Mutating a nanobody against a bacterial DUF6036 domain-containing protein

The starting design is a nanobody (VHH) that sits against a bacterial DUF6036 domain-containing protein. Its CDR2 lies across a helix and a neighboring strand, while CDR1, CDR3 and several framework residues meet nearby loops and the target's C-terminal end. All structures and binding effects described here are computed, and none has been measured.

Target sequence: MELHSIEEIAKVLNAEKIRYIVVGGLAVNAHGYQRFTNDIDLVISLEPDNIRRALYALISIGYNPSVPISPEDFAVAENRATWHEEKSMLVLKLWSDSHRRTPINVFIREPFDFDAEWEKVIYTAMGDVAKIPILSYNALIRMKEEAGREKDLLDISALRKLDPYRS

Starting design: DVQLVESGGGVVQPGGSLRLSCVASGYTLSDYFMGWYRQAPGKEREKVAHITGGGFTLYADSAKGRFTISRDESKNTVYLQMNSLRPEDTAAYYCRAVDYLTGTDYWGQGTLVTVSS

Folding the sequences together gives this model.
């Protein structure tokens, strides 16, 4: 994962006023636990207009879906339900020759109430980007508790150790 | 051993500004989680802001829009720029470093900030 790629992604999404929340390993890093992570994991508002604008924005900086799914295909709720039910798909992966070390995963289902968490996002800054919306600490912990993998439990432990004075 | 030395505290009027500095010795800033914390009399210590080894910053709700955490690698220094200060910002301010590798926790001695007319 490269800093320049994170900046370009955040800049284009912010310029297009996309409703998106960074989750996963990058969110863990922003909350204080610096550990290796490859991907940028995004939860976006699954309203059709937000989907189309988000995916076309990422395409505009060189990203392409890893499977033949267009932004218009993604915008159809029935398609996303089918991909989840029949193919056990959780995310649409995007890749770029210009950002080869920074693949993007876009969730095809909301892992939490998006509108509720959008009101609670924590903004971090990095490099030249002033506002990157990050999943709130408590929601990040809950999401990792629900996933329950060994790496998720390690992330929870590390985050709690780093933040005993959280307000 | 790692040592943290805070400076820049003092007495200011409401609406004023102060810049706190935390000079770190014995390590490279990118190897550490760095944060500013404060404790008012009779209250529990609370986080104000942090900056990660990778450069991510986060702020407590009470600090957002008014305070800025930053670092200067060449001076091994972490800063807290505090603008639009309020009486409720009166506290002892502490610099903290956590070694990512060992988890060892280091605290400075604190610098006092008083906001009053």
């Amino acid at each position: 994962m490269e800093l320049h790629s994170i900046e370009e992604i955040a800049k284009v999404l912010n310029a297009e006023k996309i409703r998106y929340i960074v989750v996963g390993g990058l969110a863990v890093n922003a909350h204080g636990y610096q550990r290796f992570t490859n991907d940028i994991d995004l939860v976006i508002s699954l309203e059709p207009d937000n989907i189309r604008r988000a995916l076309y924005a990422l395409i505009s900086i060189g990203y392409n879906p890893s499977v033949p799914i267009s932004p218009e295909d993604f915008a159809v709720a029935e398609n996303r339900a089918t991909w989840h039910e029949e193919k056990s798909m959780l995310v649409l992966k995007l890749w770029s020759d210009s950002h080869r070390r920074t693949p993007i995963n876009v969730f095809i289902r909301e892992p939490f109430d998006f509108d509720a968490e959008w009101e609670k996002v924590i903004y971090t800054a990095m490099g030249d980007v002033a506002k990157i919306p990050i999943l709130s600490y408590n929601a990040l912990i809950r999401m990792k508790e629900e996933a329950g993998r060994e790496k998720d439990l390690l992330d929870i432990s590390a985050l709690r150790k780093l933040d005993p004075y959280r307000s | 051993d790692v040592q943290l030395v805070e400076s820049g505290g003092g007495v200011v009027q409401p609406g004023g500004s102060l810049r706190l500095s935390c000079v770190a010795s014995g390590y490279t800033l990118s190897d550490y989680f760095m944060g500013w914390y404060r404790q008012a009399p009779g209250k529990e210590r609370e986080k104000v802001a942090h900056i990660t080894g990778g450069g991510f910053t986060l702020y407590a709700d009470s600090a957002k829009g008014r305070f800025t955490i930053s670092r200067d690698e060449s001076k091994n220094t972490v800063y807290l720029q505090m603008n639009s200060l309020r009486p409720e910002d009166t506290a002892a301010y502490y610099c903290r470093a956590v070694d990512y590798l060992t988890g060892t926790d280091y605290w400075g001695q604190g610098t006092l900030v008083t906001v009053s007319s």

Numbering is sequential along each chain and follows no antibody scheme. Each step mutates the binder and is compared with the working design, the best one so far.

The first step is p.Gly54Lys/p.Phe56Asn, in CDR2. Gly54 grazes target Gln34 and Met126, while Phe56 rests on target Leu26, Asn29, Ala30, Thr124 and Met126. The variant is predicted to bind far less tightly than the working design, and no reliable pose emerges. A small amide probably covers this largely nonpolar patch poorly, though the lysine may also be responsible.

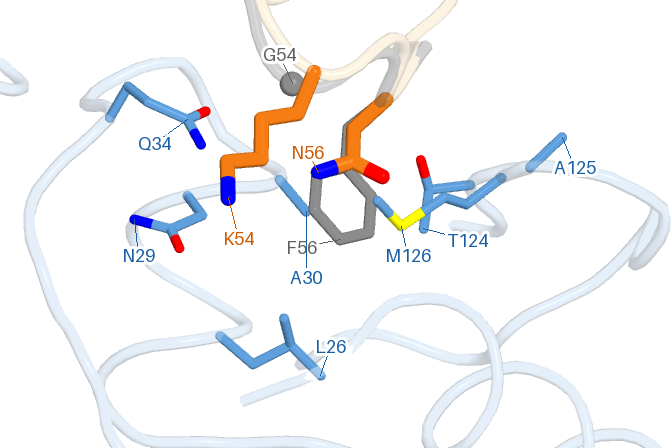
Binder p.Gly54Lys/p.Phe56Asn laid onto the earlier pose near target Leu26, Gln34 and Met126, with old side chains gray, new ones orange and target residues blue. Dashes in these pictures mark polar contacts in a single prediction; only those that persist from model to model count as bonds in the text.

Next, p.Phe56Tyr/p.Leu101Trp changes the same ring and a CDR3 leucine that has no steady target contact. Under these mutations the modelled interface becomes much weaker, and its geometry is uncertain. A hydroxyl may be hard to bury near target Leu26 and Met126, but its effect cannot be separated from the tryptophan's.

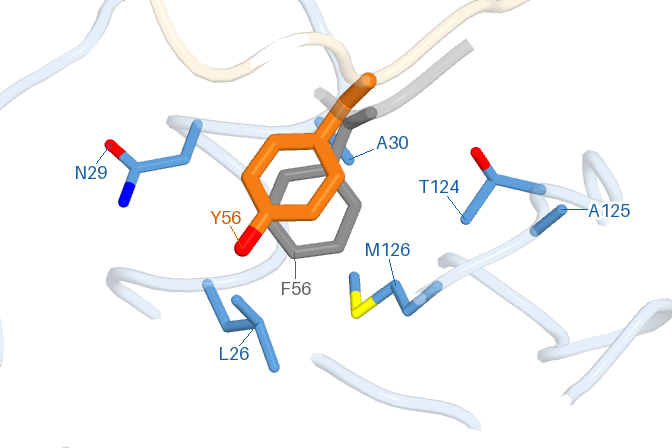
Binder p.Phe56Tyr near target Leu26, Ala30 and Met126.

The mutation p.Leu58Tyr replaces a CDR2 leucine lying against target Ala30, His31, Ile122 and Thr124. Predicted affinity is far lower than the working design's. The variant has no dependable pose, so extra bulk or a buried hydroxyl are only possible explanations.

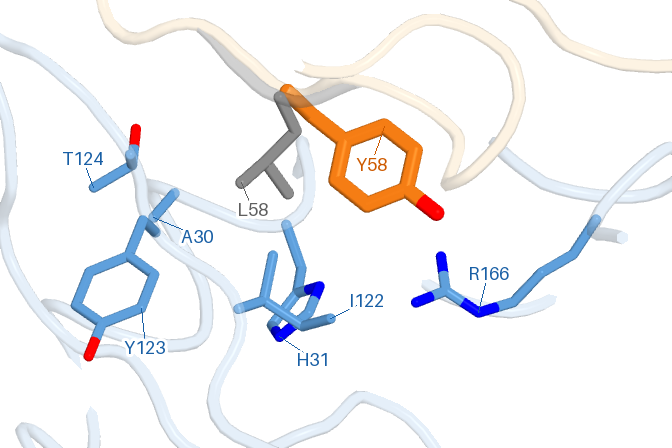
Binder p.Leu58Tyr laid onto the earlier pose near target His31 and Ile122.

With p.Leu58Arg, the same leucine between the target's helix and strand gives way to a long, charged side chain. This variant is expected to bind far less tightly, and it cannot be placed with confidence. Burying a charge beside target Ile122 is probably costly.

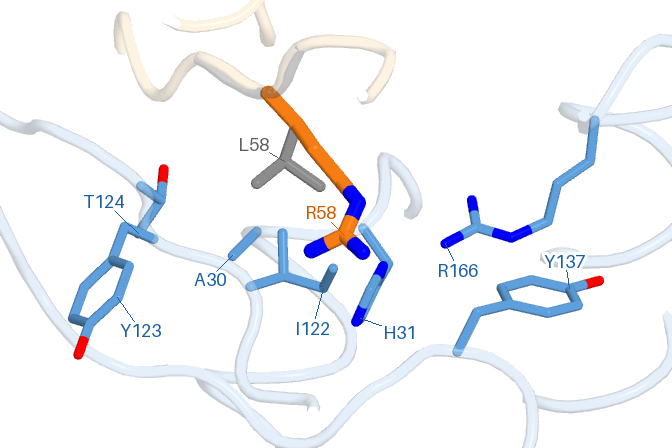
Binder p.Leu58Arg laid onto the earlier pose near target His31, Ile122 and Thr124.

One position earlier, p.Thr57Arg alters a residue that makes backbone hydrogen bonds with target Thr124 and Ala125. The computed interface becomes much stronger, and this variant becomes the working design. Arg57 keeps those bonds, lies against target Ala125 and hydrogen-bonds to the backbone of target Gly127. Binder Thr52 also gains a hydrogen bond to target Gln34. Arginine's reach likely adds an anchor while leaving the backbone pairing intact.

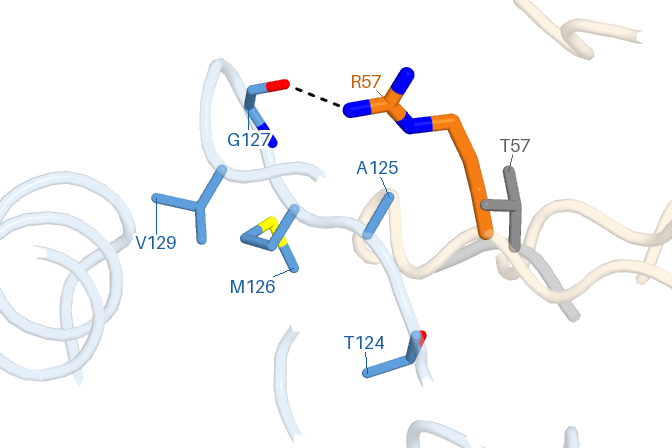
Binder p.Thr57Arg near target Thr124, Ala125 and Gly127.

The step p.His50Glu changes a CDR2 histidine that hydrogen-bonds to the backbone of target Ala30 and leans on target His31. Affinity is predicted to be far lower, with no convincing pose. Glutamate normally cannot donate a hydrogen bond to a backbone carbonyl, and its charge may be unwelcome near target Asp163.

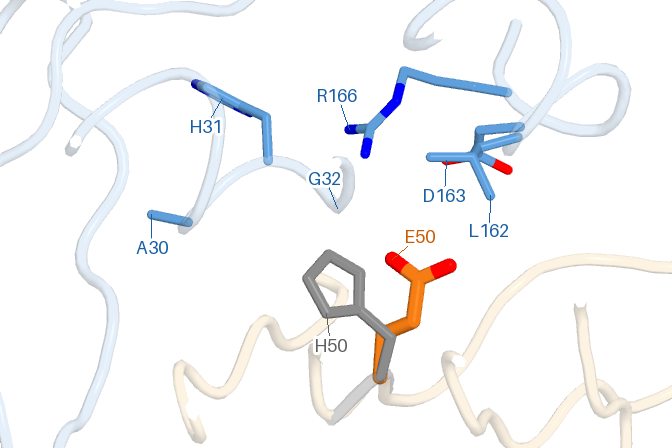
Binder p.His50Glu laid onto the earlier pose near target Ala30, His31 and Asp163.

In p.Thr52Asn, the outgoing CDR2 threonine touches target Gly32 and hydrogen-bonds to target Gln34. The variant is modelled as binding far less tightly, and its placement is unresolved. Asparagine is also polar, so threonine's compact, branched shape may be what suits this spot.

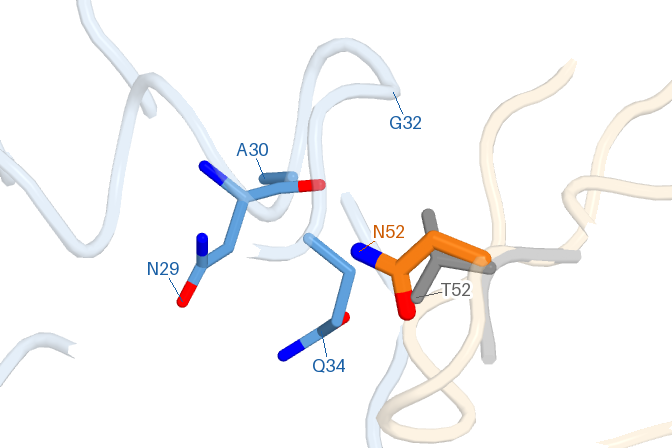
Binder p.Thr52Asn laid onto the earlier pose near target Gly32 and Gln34.

The pair p.Phe33Asn/p.Tyr100Leu replaces two aromatic residues. Phe33 in CDR1 covers target Gly32 and Leu162, while Tyr100 in CDR3 rests on target Gln34 and hydrogen-bonds to the backbone of target Gly32. Under this pair the predicted interface becomes weaker. Asn33 touches target Gly32 and bonds to its backbone but loses Leu162, and Leu100 keeps only target Gln34. Binder Lys47 also loses its salt bridge to target Asp163. Reduced aromatic coverage is a plausible cause, though neither mutation is isolated.

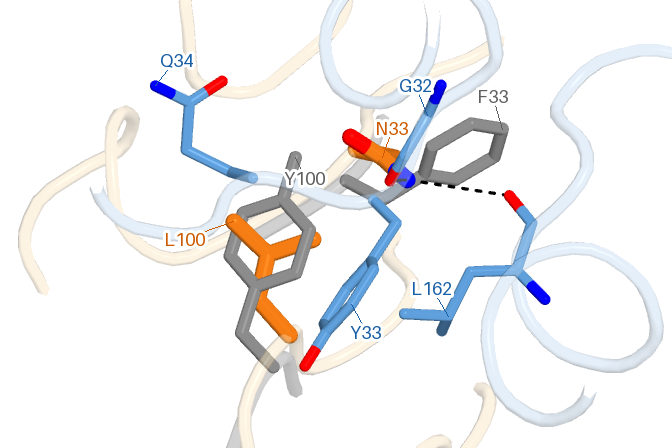
Binder p.Phe33Asn/p.Tyr100Leu near target Gly32, Gln34 and Leu162.

Back in CDR2, p.Gly54Ser/p.Phe56Trp changes a glycine whose backbone now hydrogen-bonds to target Gln34, along with the ring over target Leu26, Ala30 and Met126. Computed affinity is higher, and both mutations join Arg57 in the working design. Ser54 hydrogen-bonds to target Gln34. Trp56 keeps the phenylalanine's contacts and extends to target Ile6, Ile132 and Ile134, although binder Arg57 loses its bond to target Thr124. The larger ring plausibly fills the hydrophobic pocket better, but the serine may share the credit.

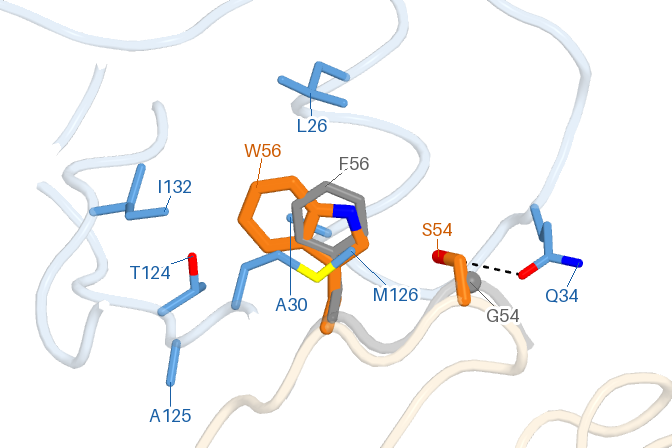
Binder p.Gly54Ser/p.Phe56Trp near target Leu26, Gln34, Met126 and Ile132.

The mutation p.Leu58Ile swaps the leucine, now against target His31, Ile122 and Thr124, for its isomer. The variant is predicted to bind far less tightly. Ile58 touches the same residues, so its own contacts do not explain the drop. Elsewhere, contacts rearrange: binder Tyr37 and Arg45 leave target Tyr165, and binder Thr52 leaves target Gly32.

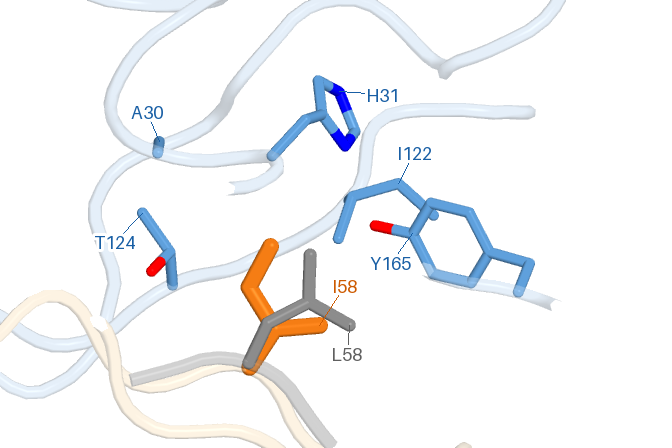
Binder p.Leu58Ile near target His31, Ile122 and Thr124.

With p.Phe33His, a smaller, polar ring replaces the one against target Gly32, Leu162 and Asp163. The modelled interface becomes weaker, and the pose shifts. His33 bonds to the backbone of target Gly32 and touches target Gly32 and Tyr165, but no longer Leu162. Binder His50 loses its bond to target Ala30. As with Asn33, a new hydrogen bond seems not to repay the lost hydrophobic contact.

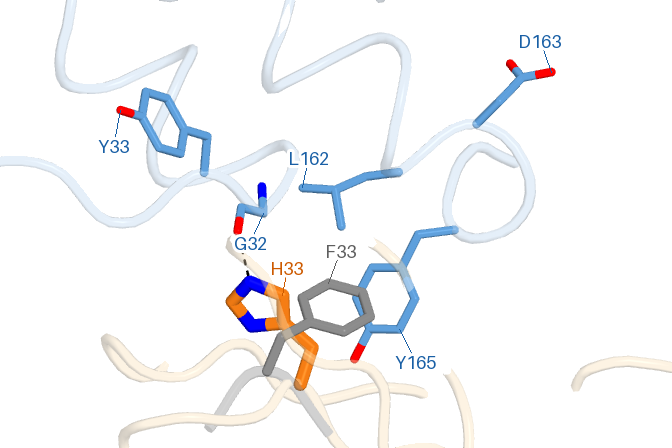
Binder p.Phe33His near target Gly32, Leu162 and Tyr165.

The step p.Gly55Pro changes a CDR2 glycine that only brushes target Ala125 and Met126. Expected affinity is far lower. Pro55 brushes the same residues, and binder Arg96 even gains a bond to the backbone of target Lys161, so the contacts offer no explanation. The loop may need a backbone conformation that proline cannot adopt.

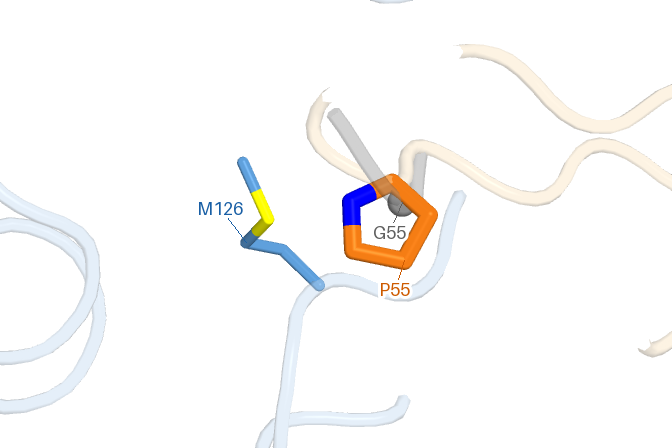
Binder p.Gly55Pro near target Met126.

In p.Gly55Asn/p.Arg57Gly, that glycine changes together with the arginine that holds target Ala125 and Gly127. The variant is predicted to bind far less tightly and has no trustworthy pose. Losing the arginine side chain is a likely cause, though Asn55 may contribute.

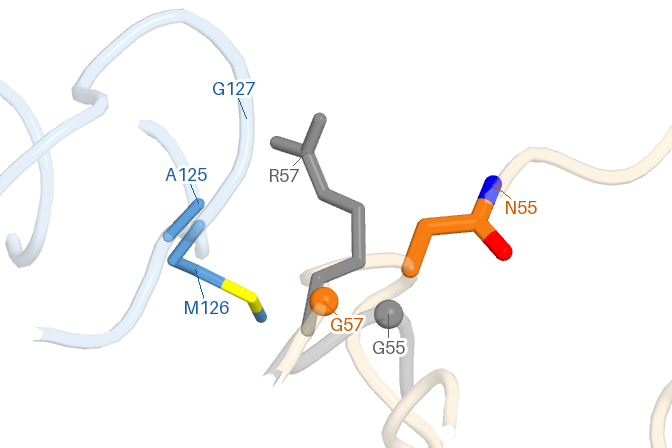
Binder p.Gly55Asn/p.Arg57Gly laid onto the earlier pose near target Ala125, Met126 and Gly127.

The pair p.Leu58Pro/p.Tyr100Trp replaces the leucine on target His31, Ile122 and Thr124 and the tyrosine on target Gln34. Under it, the computed interface becomes much weaker, with no settled binding mode. Proline could distort the backbone beside binder Arg57, or tryptophan could crowd the target loop.

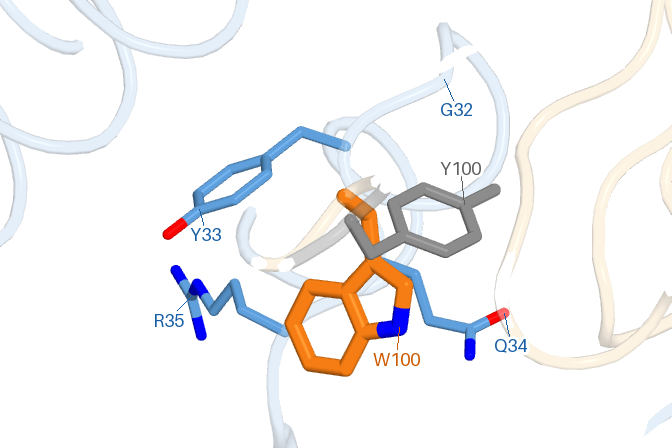
Binder p.Tyr100Trp laid onto the earlier pose near target Gly32 and Gln34.

With p.Trp56Ile/p.Tyr100Ser, the ring in the target's Leu26 and Met126 pocket and the ring on target Gln34 both give way to smaller side chains. Predicted affinity is far lower, and the pose is uncertain. Isoleucine is hydrophobic but may underfill the pocket, while serine offers little packing surface. Either could account for the result.

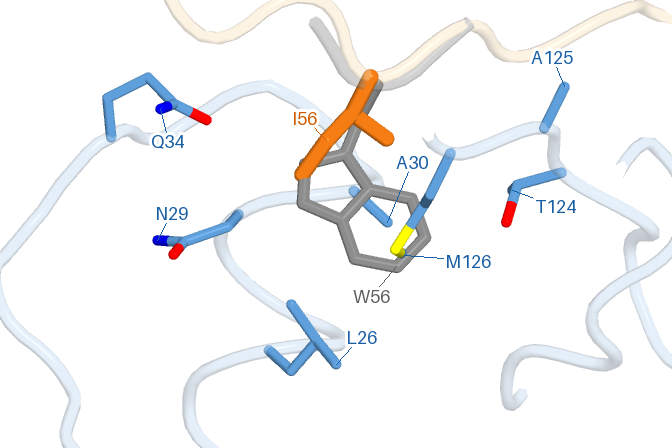
Binder p.Trp56Ile near target Leu26, Ala30 and Met126.

The step p.Leu58Phe/p.Thr102Gly changes the leucine on target His31, Ile122 and Thr124, plus a CDR3 threonine with no steady target contact. The variant is expected to bind more tightly and becomes the working design. The pose shifts, with Phe58 against target Ile122 and Tyr165 and Gly102 still making no steady contact. Binder Tyr37 and Arg45 leave target Tyr165 and binder His50 loses its bond to target Ala30, while binder Lys47 bonds to the backbone of target Pro164. A nonpolar ring may suit this rearranged site, though glycine could help by freeing CDR3. Tyr58 was tried in an earlier background, so its hydroxyl alone cannot be blamed for the contrast.

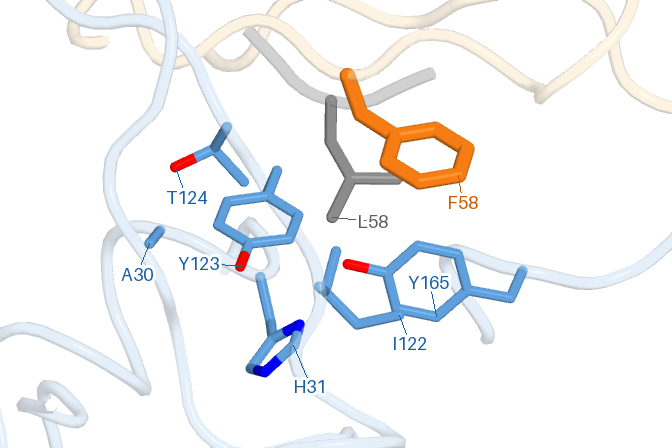
Binder p.Leu58Phe near target His31, Ile122 and Tyr165.

The best design overall carries p.Gly54Ser/p.Phe56Trp/p.Thr57Arg/p.Leu58Phe/p.Thr102Gly. It is predicted to bind far more tightly than the starting design, with a confidently modelled interface.

Final design: DVQLVESGGGVVQPGGSLRLSCVASGYTLSDYFMGWYRQAPGKEREKVAHITGSGWRFYADSAKGRFTISRDESKNTVYLQMNSLRPEDTAAYYCRAVDYLGGTDYWGQGTLVTVSS

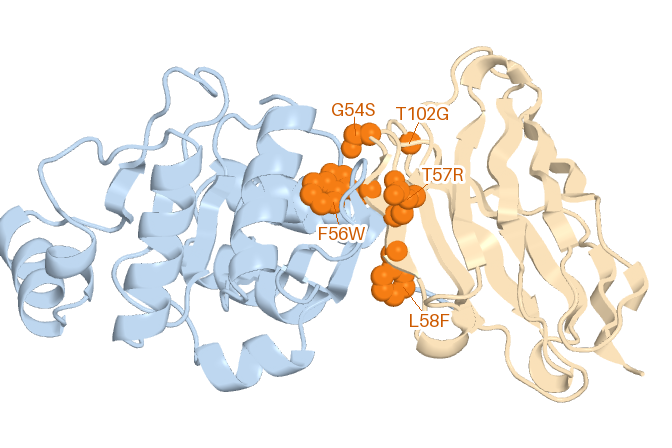
The final complex, with the target pale blue, the binder pale orange and side chains that differ from the start as orange spheres.

Against this target, the predictions favor an interface centered on CDR2. Binder position 56 suits a large aromatic, with tryptophan against target Leu26, Ala30, Met126, Ile132 and Ile134. Arginine at 57, the only gain isolated by a single mutation, pairs with target Ala125 and reaches Gly127. Position 58 suits leucine or, alongside Gly102, phenylalanine against target Ile122.

Around this core, the predictions favor keeping binder His50, Thr52 and Gly55, a small residue at 54 beside target Gln34, and Phe33 and Tyr100 over target Gly32 and Leu162. In the final model, binder Arg96 bonds to the backbone of target Leu162 and Asp163, and binder Asp105 forms a salt bridge with target Arg166, although neither position was varied. The predictions argue against polar replacements at binder position 33, glutamate at 50, asparagine at 52, proline at 55, and arginine, tyrosine or isoleucine at 58. Asparagine, tyrosine and isoleucine at 56 also look unfavorable, though each was tried only alongside another mutation.